The target was a 4-fold beta flower domain-containing protein from a Chloroflexota bacterium, and its binding site consisted mainly of loops.

Target sequence: MAKKKRKERPGYIWNTYGDWCATLVDGHIWDLRGNWIGWIDENRDVYKADGEWIGTLSRDMRILRKRTARSRALQEHIPETPPKPELPARATLPPSFAELTYSEIDVLEEDPQAFQRISDLKKDMD

Starting 65-residue minibinder: SPKDLTPEELKEAAREIVREFMREKGNRPLSKAELDELFARLVKAADGEEEIANIMVEVMDEMLQ

Modelled complex:
């Protein structure tokens, strides 16, 4: 019989407007064209391909940060670009999103180019 | 020092800052610019401590939203 594969369902990353912004597979983030653009860690903290932290992936699959959040040093341990997985051509319908408070920022709403922007931060910047 | 305060003491200090700010503005709904000004005052009161600033700024969510 064909060998059993571990299934990893894709996650759809949204902004608050309900736009499909990226796809999450096995902790790695892909843009809609299939380019690897970042990853999440075990705390659901979101990193760009250059190691810049941009926020935390919420339960409703938005990238959120606190308005008080400070810049962080670039992550030193950047994973190797994984092989491109099978990516969906379309997202599902977006969920209903909880209203954000003043202290919460939707990163991709505030800066739609967040993943494309090359960081000028340093690894030991405080 | 804010570092010596409990989270509840920090929240109460933040509430006092918000109440004073609201009185200064005539107790009217705040504009976005005024919310940003109040935010800056709370961050300043947190004395550069991100965790303390988060605790204090969350009071804006409780009182103004």
């Amino acid at each position: 019989m064909a060998k059993k594969k571990r299934k990893e369902r894709p996650g759809y990353i949204w902004n608050t407007y309900g736009d499909w912004c990226a796809t999450l597979v096995d902790g790695h983030i892909w843009d809609l064209r299939g380019n690897w653009i970042g990853w999440i860690d075990e705390n659901r903290d979101v990193y760009k391909a250059d190691g810049e932290w941009i926020g935390t992936l919420s339960r409703d699959m938005r990238i959120l940060r606190k308005r008080t959040a400070r810049s962080r040093a670039l992550q030193e341990h950047i994973p190797e670009t994984p092989p491109k997985p099978e990516l969906p051509a379309r997202a599902t319908l977006p969920p209903s999103f909880a209203e954000l408070t003043y202290s919460e920022i939707d990163v991709l709403e505030e800066d739609p180019q967040a993943f494309q922007r090359i960081s000028d931060l340093k690894k030991d910047m405080d | 020092s804010p570092k010596d305060l409990t989270p509840e003491e920090l929240k109460e200090a933040a509430r006092e800052i918000v109440r004073e700010f609201m009185r200064e503005k005539g107790n009217r709904p705040l504009s976005k610019a005024e919310l940003d000004e109040l935010f800056a005052r709370l961050v300043k009161a947190a004395d550069g401590e991100e965790e303390i600033a988060n605790i204090m700024v969350e009071v804006m969510d409780e009182m103004l939203q």

The binder's second and third helices faced target residues Lys66 to Arg70 and Thr101 to Ser103. All structures and binding changes described here were computed, not measured. Each design was made from and compared with the best so far, the parent. Numbered three-letter names denote target residues; binder residues are identified by swap or position.

## Design 1

D36R/F39M/M60V replaced an aspartate hydrogen-bonded to Tyr102, a phenylalanine lying against Arg67, Thr68 and Tyr102, and a methionine touching Tyr102. Predicted affinity fell sharply, and no reliable binding mode emerged. Changing several of the tyrosine's neighbours together may have left its ring poorly supported.

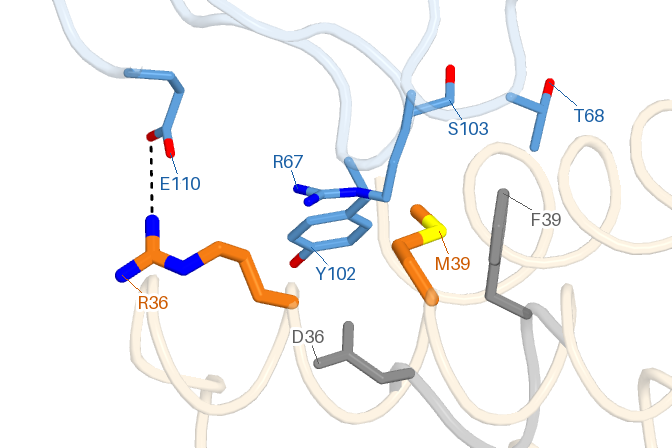
F39M and D36R near Arg67, Thr68 and Tyr102, with old side chains gray, new ones orange and target residues blue. Here and below, any dashes link polar atoms that lie close in one sampled model; a bond that most other predictions lack is treated as absent in the text.

## Design 2

E50D/D61E/Q65S altered a glutamate against Arg70, an aspartate hydrogen-bonded along the Thr101 to Ser103 loop, and a glutamine against Thr101. The modelled interface deteriorated severely, leaving the binder's placement uncertain. Charge was conserved, which suggests that side-chain length mattered.

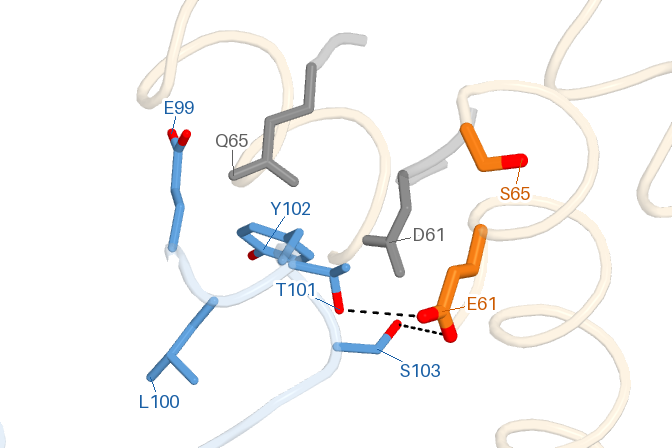
D61E and Q65S beside Thr101, Tyr102 and Ser103.

## Design 3

A53Q/M60T/D61Y changed third-helix residues that met Thr68, Tyr102 and the Thr101 to Ser103 loop, respectively. The combination was predicted to be highly damaging, and no dependable complex was obtained. Larger side chains at positions 53 and 61 may have crowded the target.

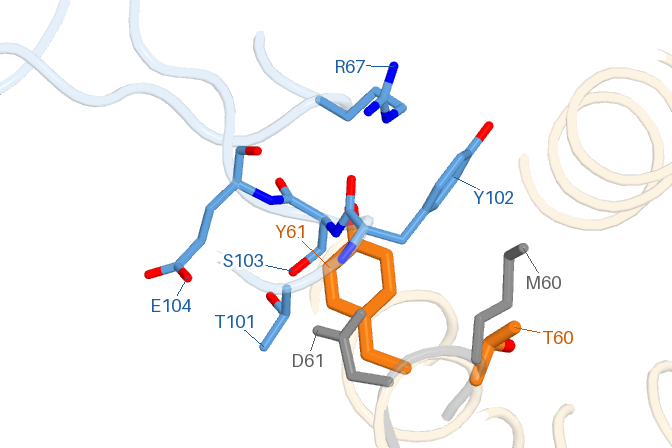
D61Y and M60T overlaid on the parent's pose, near Thr101, Tyr102 and Ser103.

## Design 4

D36Y/A53L/D61P replaced both aspartates bonded to the Tyr102 loop and the alanine against Thr68. Predicted affinity decreased steeply, with no trustworthy contacts to inspect. Proline cannot reproduce a carboxylate's hydrogen bonds and could also have distorted the third helix.

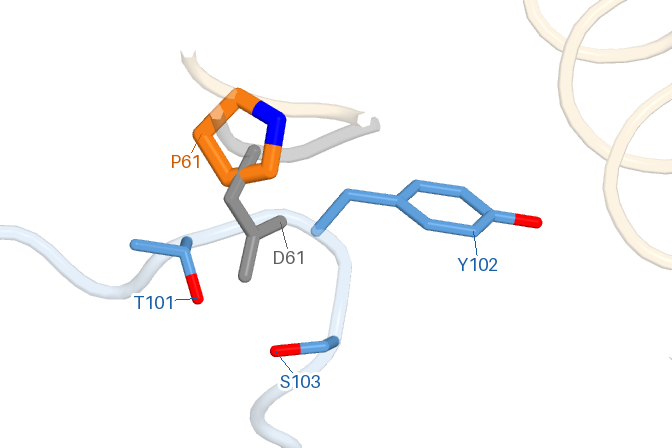
D61P overlaid on the parent's pose, beside Thr101, Tyr102 and Ser103.

## Design 5

D36E/F39L/E49D lengthened the acid bonded to Tyr102, removed the ring spanning Arg67, Thr68 and Tyr102, and shortened a loop glutamate that grazed Arg70. A large fall in predicted affinity followed, and the binder could not be placed reliably. Leucine, although hydrophobic, may have lacked the broad face needed here.

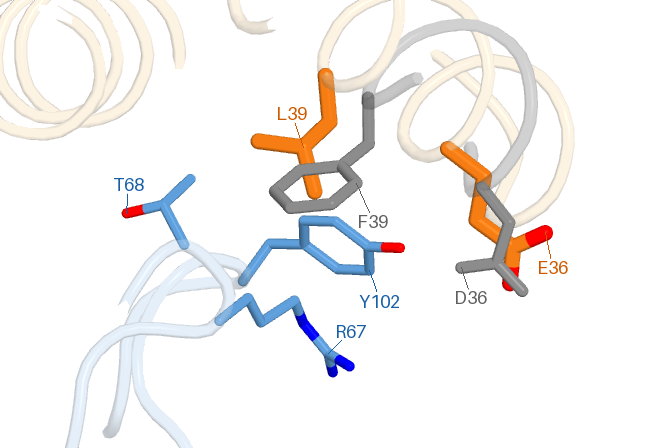
F39L and D36E with Arg67, Thr68 and Tyr102.

## Design 6

L35K/E49S/N54T changed a leucine against Tyr102, the glutamate grazing Arg70 and an asparagine against Lys66. Predicted affinity rose sharply, and this design became the parent.

The new threonine hydrogen-bonded to Thr68, the lysine kept the Tyr102 contact, and the serine made no lasting contact. The unchanged glutamate at position 50 also gained a hydrogen bond to the Arg70 backbone. These bonds plausibly secured the third helix, although no swap was tested alone.

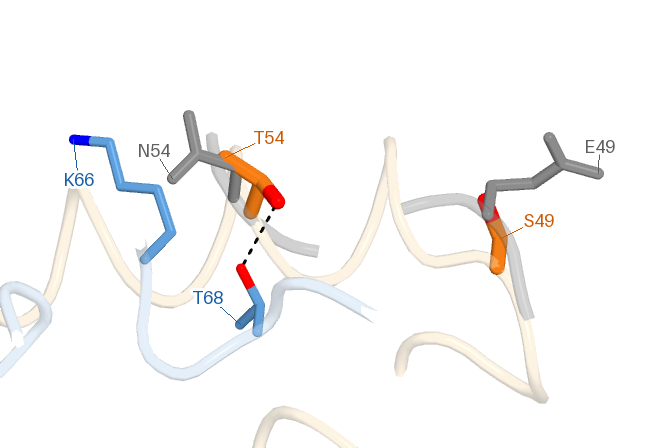
N54T and E49S, shown with Lys66 and Thr68.

## Design 7

K35R/E50L/D61E altered the lysine against Tyr102, the glutamate bonded to the Arg70 backbone and the aspartate bonded to Thr101 and Ser103. The modelled interface deteriorated greatly, yielding no credible arrangement. Polar attachments at both ends of the third helix may have been disrupted.

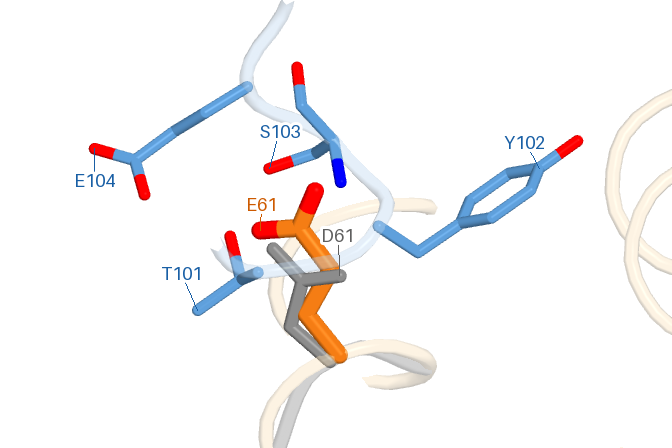
D61E overlaid on the parent's pose, near Thr101, Tyr102 and Ser103.

## Design 8

F39K/E50V/V57N replaced the central phenylalanine, the glutamate against Ala69 and Arg70, and a valine against Thr68. These swaps were predicted to be very damaging, and the binding geometry was unresolved. Burying polar groups where hydrophobic ones had covered Thr68 was probably costly.

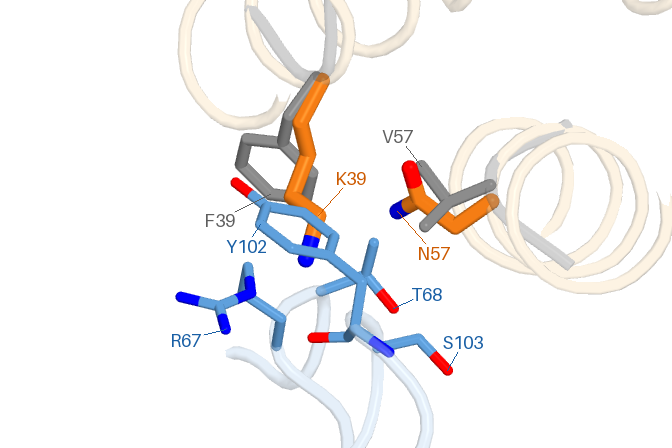
F39K and V57N overlaid on the parent's pose, with Arg67, Thr68 and Tyr102.

## Design 9

E50K/T54G/D61E changed the third helix's hydrogen-bond partners for Arg70, Thr68 and the Thr101 to Ser103 loop. Predicted affinity fell far below the parent's, with no convincing complex. Lysine may have repelled Arg70, while glycine lacked threonine's hydroxyl and could have loosened the helix.

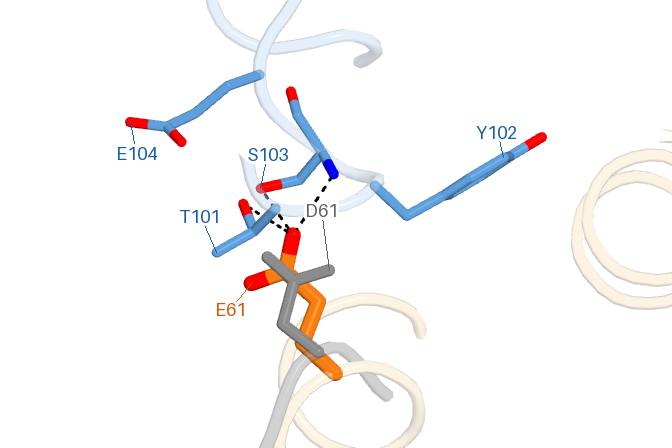
D61E beside Thr101, Tyr102, Ser103 and Glu104.

## Design 10

M22Q/K32L/K44A replaced two residues without persistent target contacts and, at position 32, a lysine touching Tyr102 near the similarly charged Arg67. The set was predicted to be tolerated, with essentially no change, and the parent was kept. Leucine still touched Tyr102, so removing the nearby positive charge brought no evident benefit in this combination.

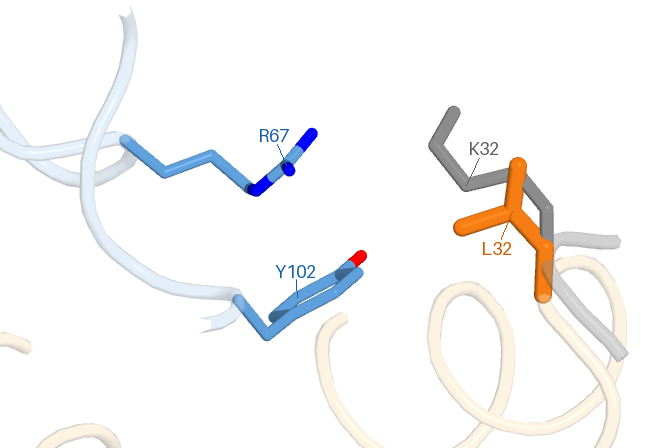
K32L with Arg67 and Tyr102.

## Design 11

D36M/V57I/D61N neutralised both aspartates bonded to the Tyr102 loop and enlarged the valine against Thr68. Predicted affinity decreased greatly, and new contacts could not be assigned. Asparagine is close to aspartate in size, so charge or hydrogen-bond acceptance may have mattered, though either other swap could have been responsible.

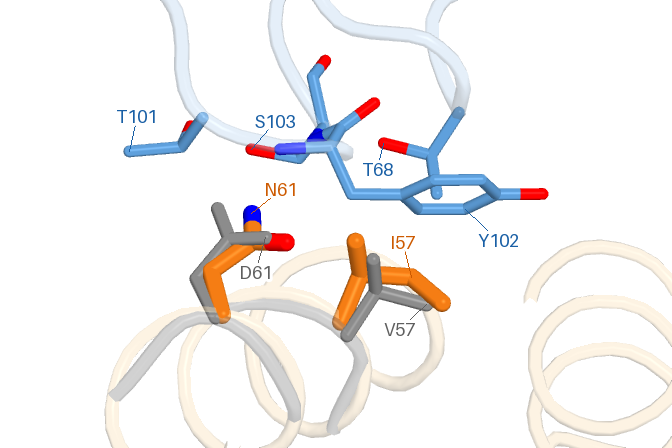
D61N and V57I overlaid on the parent's pose, with Thr68, Thr101 and Ser103.

## Design 12

K35L/F39Q/E58M restored leucine beside Tyr102, replaced the phenylalanine against Arg67, Thr68 and Tyr102, and removed a glutamate salt-bridged to Lys66. The modelled interface deteriorated drastically, leaving no well-defined placement. Loss of the ring, the ion pair or both could explain this.

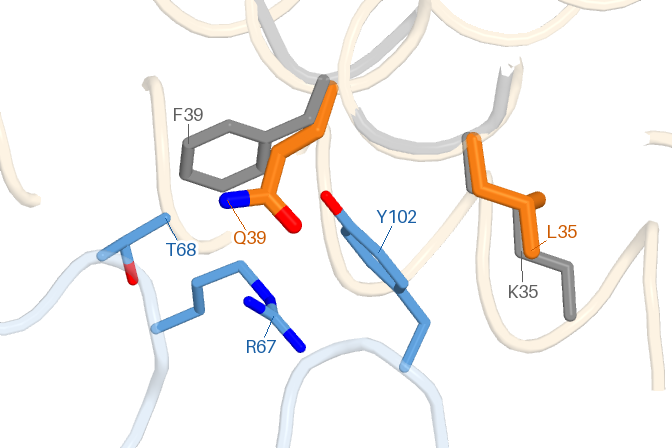
F39Q and K35L overlaid on the parent's pose, near Arg67, Thr68 and Tyr102.

## Design 13

P29K/K32L/M60V changed a loop proline without stable target contact, the lysine near Arg67 and Tyr102, and the methionine against Tyr102. Predicted affinity increased, making this design the parent.

The binder shifted: the new lysine formed a salt bridge with Glu99, the leucine met Glu109, and the valine touched Tyr102, as did the leucine at position 38. The aspartate at position 36 traded its Tyr102 hydrogen bond for a salt bridge with Arg67, while approaching the negatively charged Glu110. Packing of position 39 against Tyr102 and position 50 against Ala69 was lost. The new ion pairs probably outweighed these costs. K32L and M60V had appeared earlier without a gain, which points toward P29K but does not isolate it.

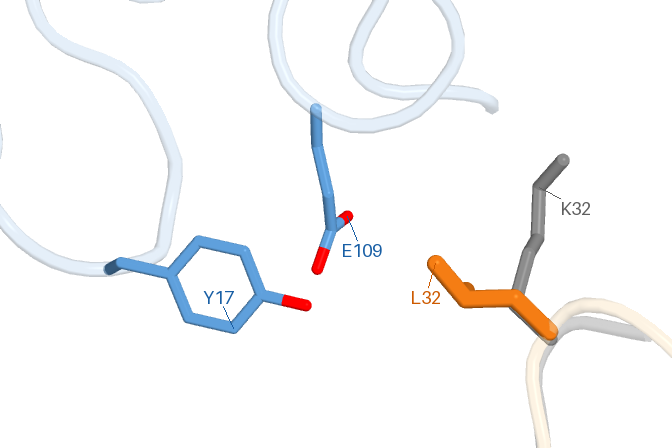
K32L with Tyr17 and Glu109, the previous binder overlaid on the new pose.

## Design 14

L5M/L30F/A40V altered two loop residues and one in the second helix, none in sustained contact with the target. Predicted affinity was about level, and the parent stayed. The new side chains also made no lasting contacts. The Glu99 salt bridge disappeared, suggesting that it was not essential.

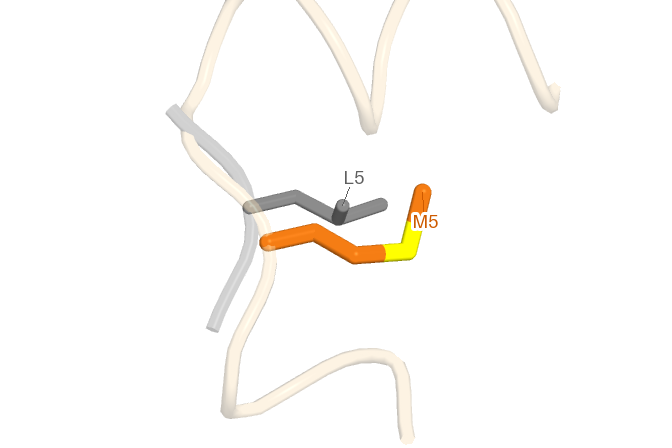
L5M, with no target residue close enough to be drawn.

## Design 15

L32H/F39Y/E50Q replaced the leucine against Glu109, the phenylalanine against Arg67 and Thr68, and the glutamate now salt-bridged to Arg70. The swaps were predicted to be severely damaging, and no reliable complex resulted. The added hydroxyl may have fitted poorly, and glutamine could not preserve the ion pair.

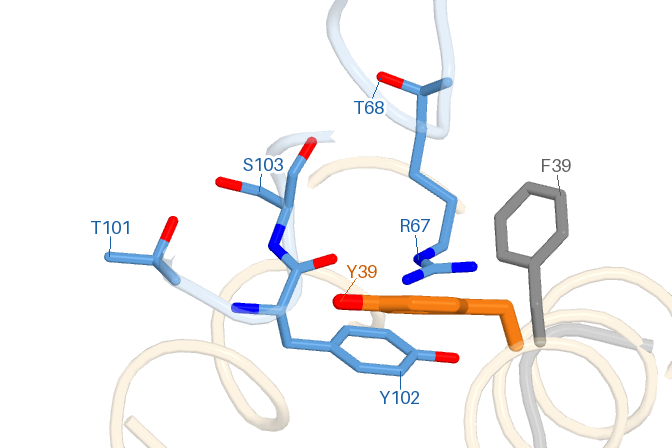
F39Y overlaid on the parent's pose, with Arg67, Thr68 and Tyr102.

## Design 16

K29S/A53L/D61Q changed the lysine paired with Glu99, an alanine brushing Thr68 and the aspartate bonded to Tyr102 and Ser103. Predicted affinity fell steeply.

Serine lost the Glu99 contact, and leucine still only brushed Thr68. Glutamine hydrogen-bonded to Thr101 and Ser103 but not to the Tyr102 backbone. Since losing the Glu99 bridge had been tolerated in design 14, replacing the aspartate seemed the likelier cause.

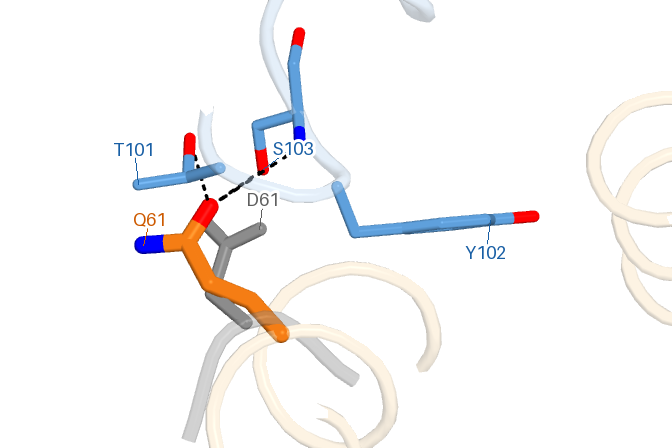
D61Q beside Thr101, Tyr102 and Ser103.

## The resulting interface

Design 13 was the best overall. It carried L35K/E49S/N54T and P29K/K32L/M60V, with a confidently modelled interface and predicted affinity far above the start.

Final sequence: SPKDLTPEELKEAAREIVREFMREKGNRKLSLAEKDELFARLVKAADGSEEIATIMVEVVDEMLQ

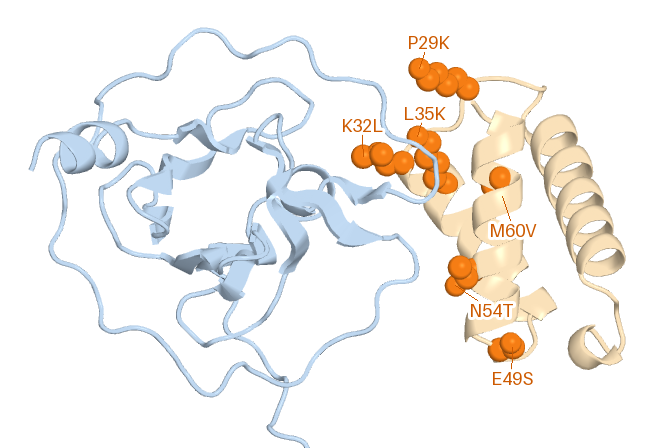
The final complex, with the target pale blue, the binder pale orange and side chains that differ from the start as orange spheres.

The predictions favor a binder with phenylalanine at position 39 against Arg67 and Thr68, and aspartate at position 61 accepting hydrogen bonds from Ser103 and the Tyr102 backbone. Every large loss included a swap at one of these positions, though always alongside others.

Around them, the preferred design covers Tyr102 with aliphatic groups: the lysine chain at 35, leucine at 38 and valines at 57 and 60. Acids at 36 and 50 complement Arg67 and Arg70. Threonine at 54, leucine at 32 and lysine at 29 accompanied gains, but their individual contributions remain uncertain. The predictions argue against replacing position 39 or 61, even conservatively, and more tentatively against removing the acids facing the arginines or adding bulk at 53.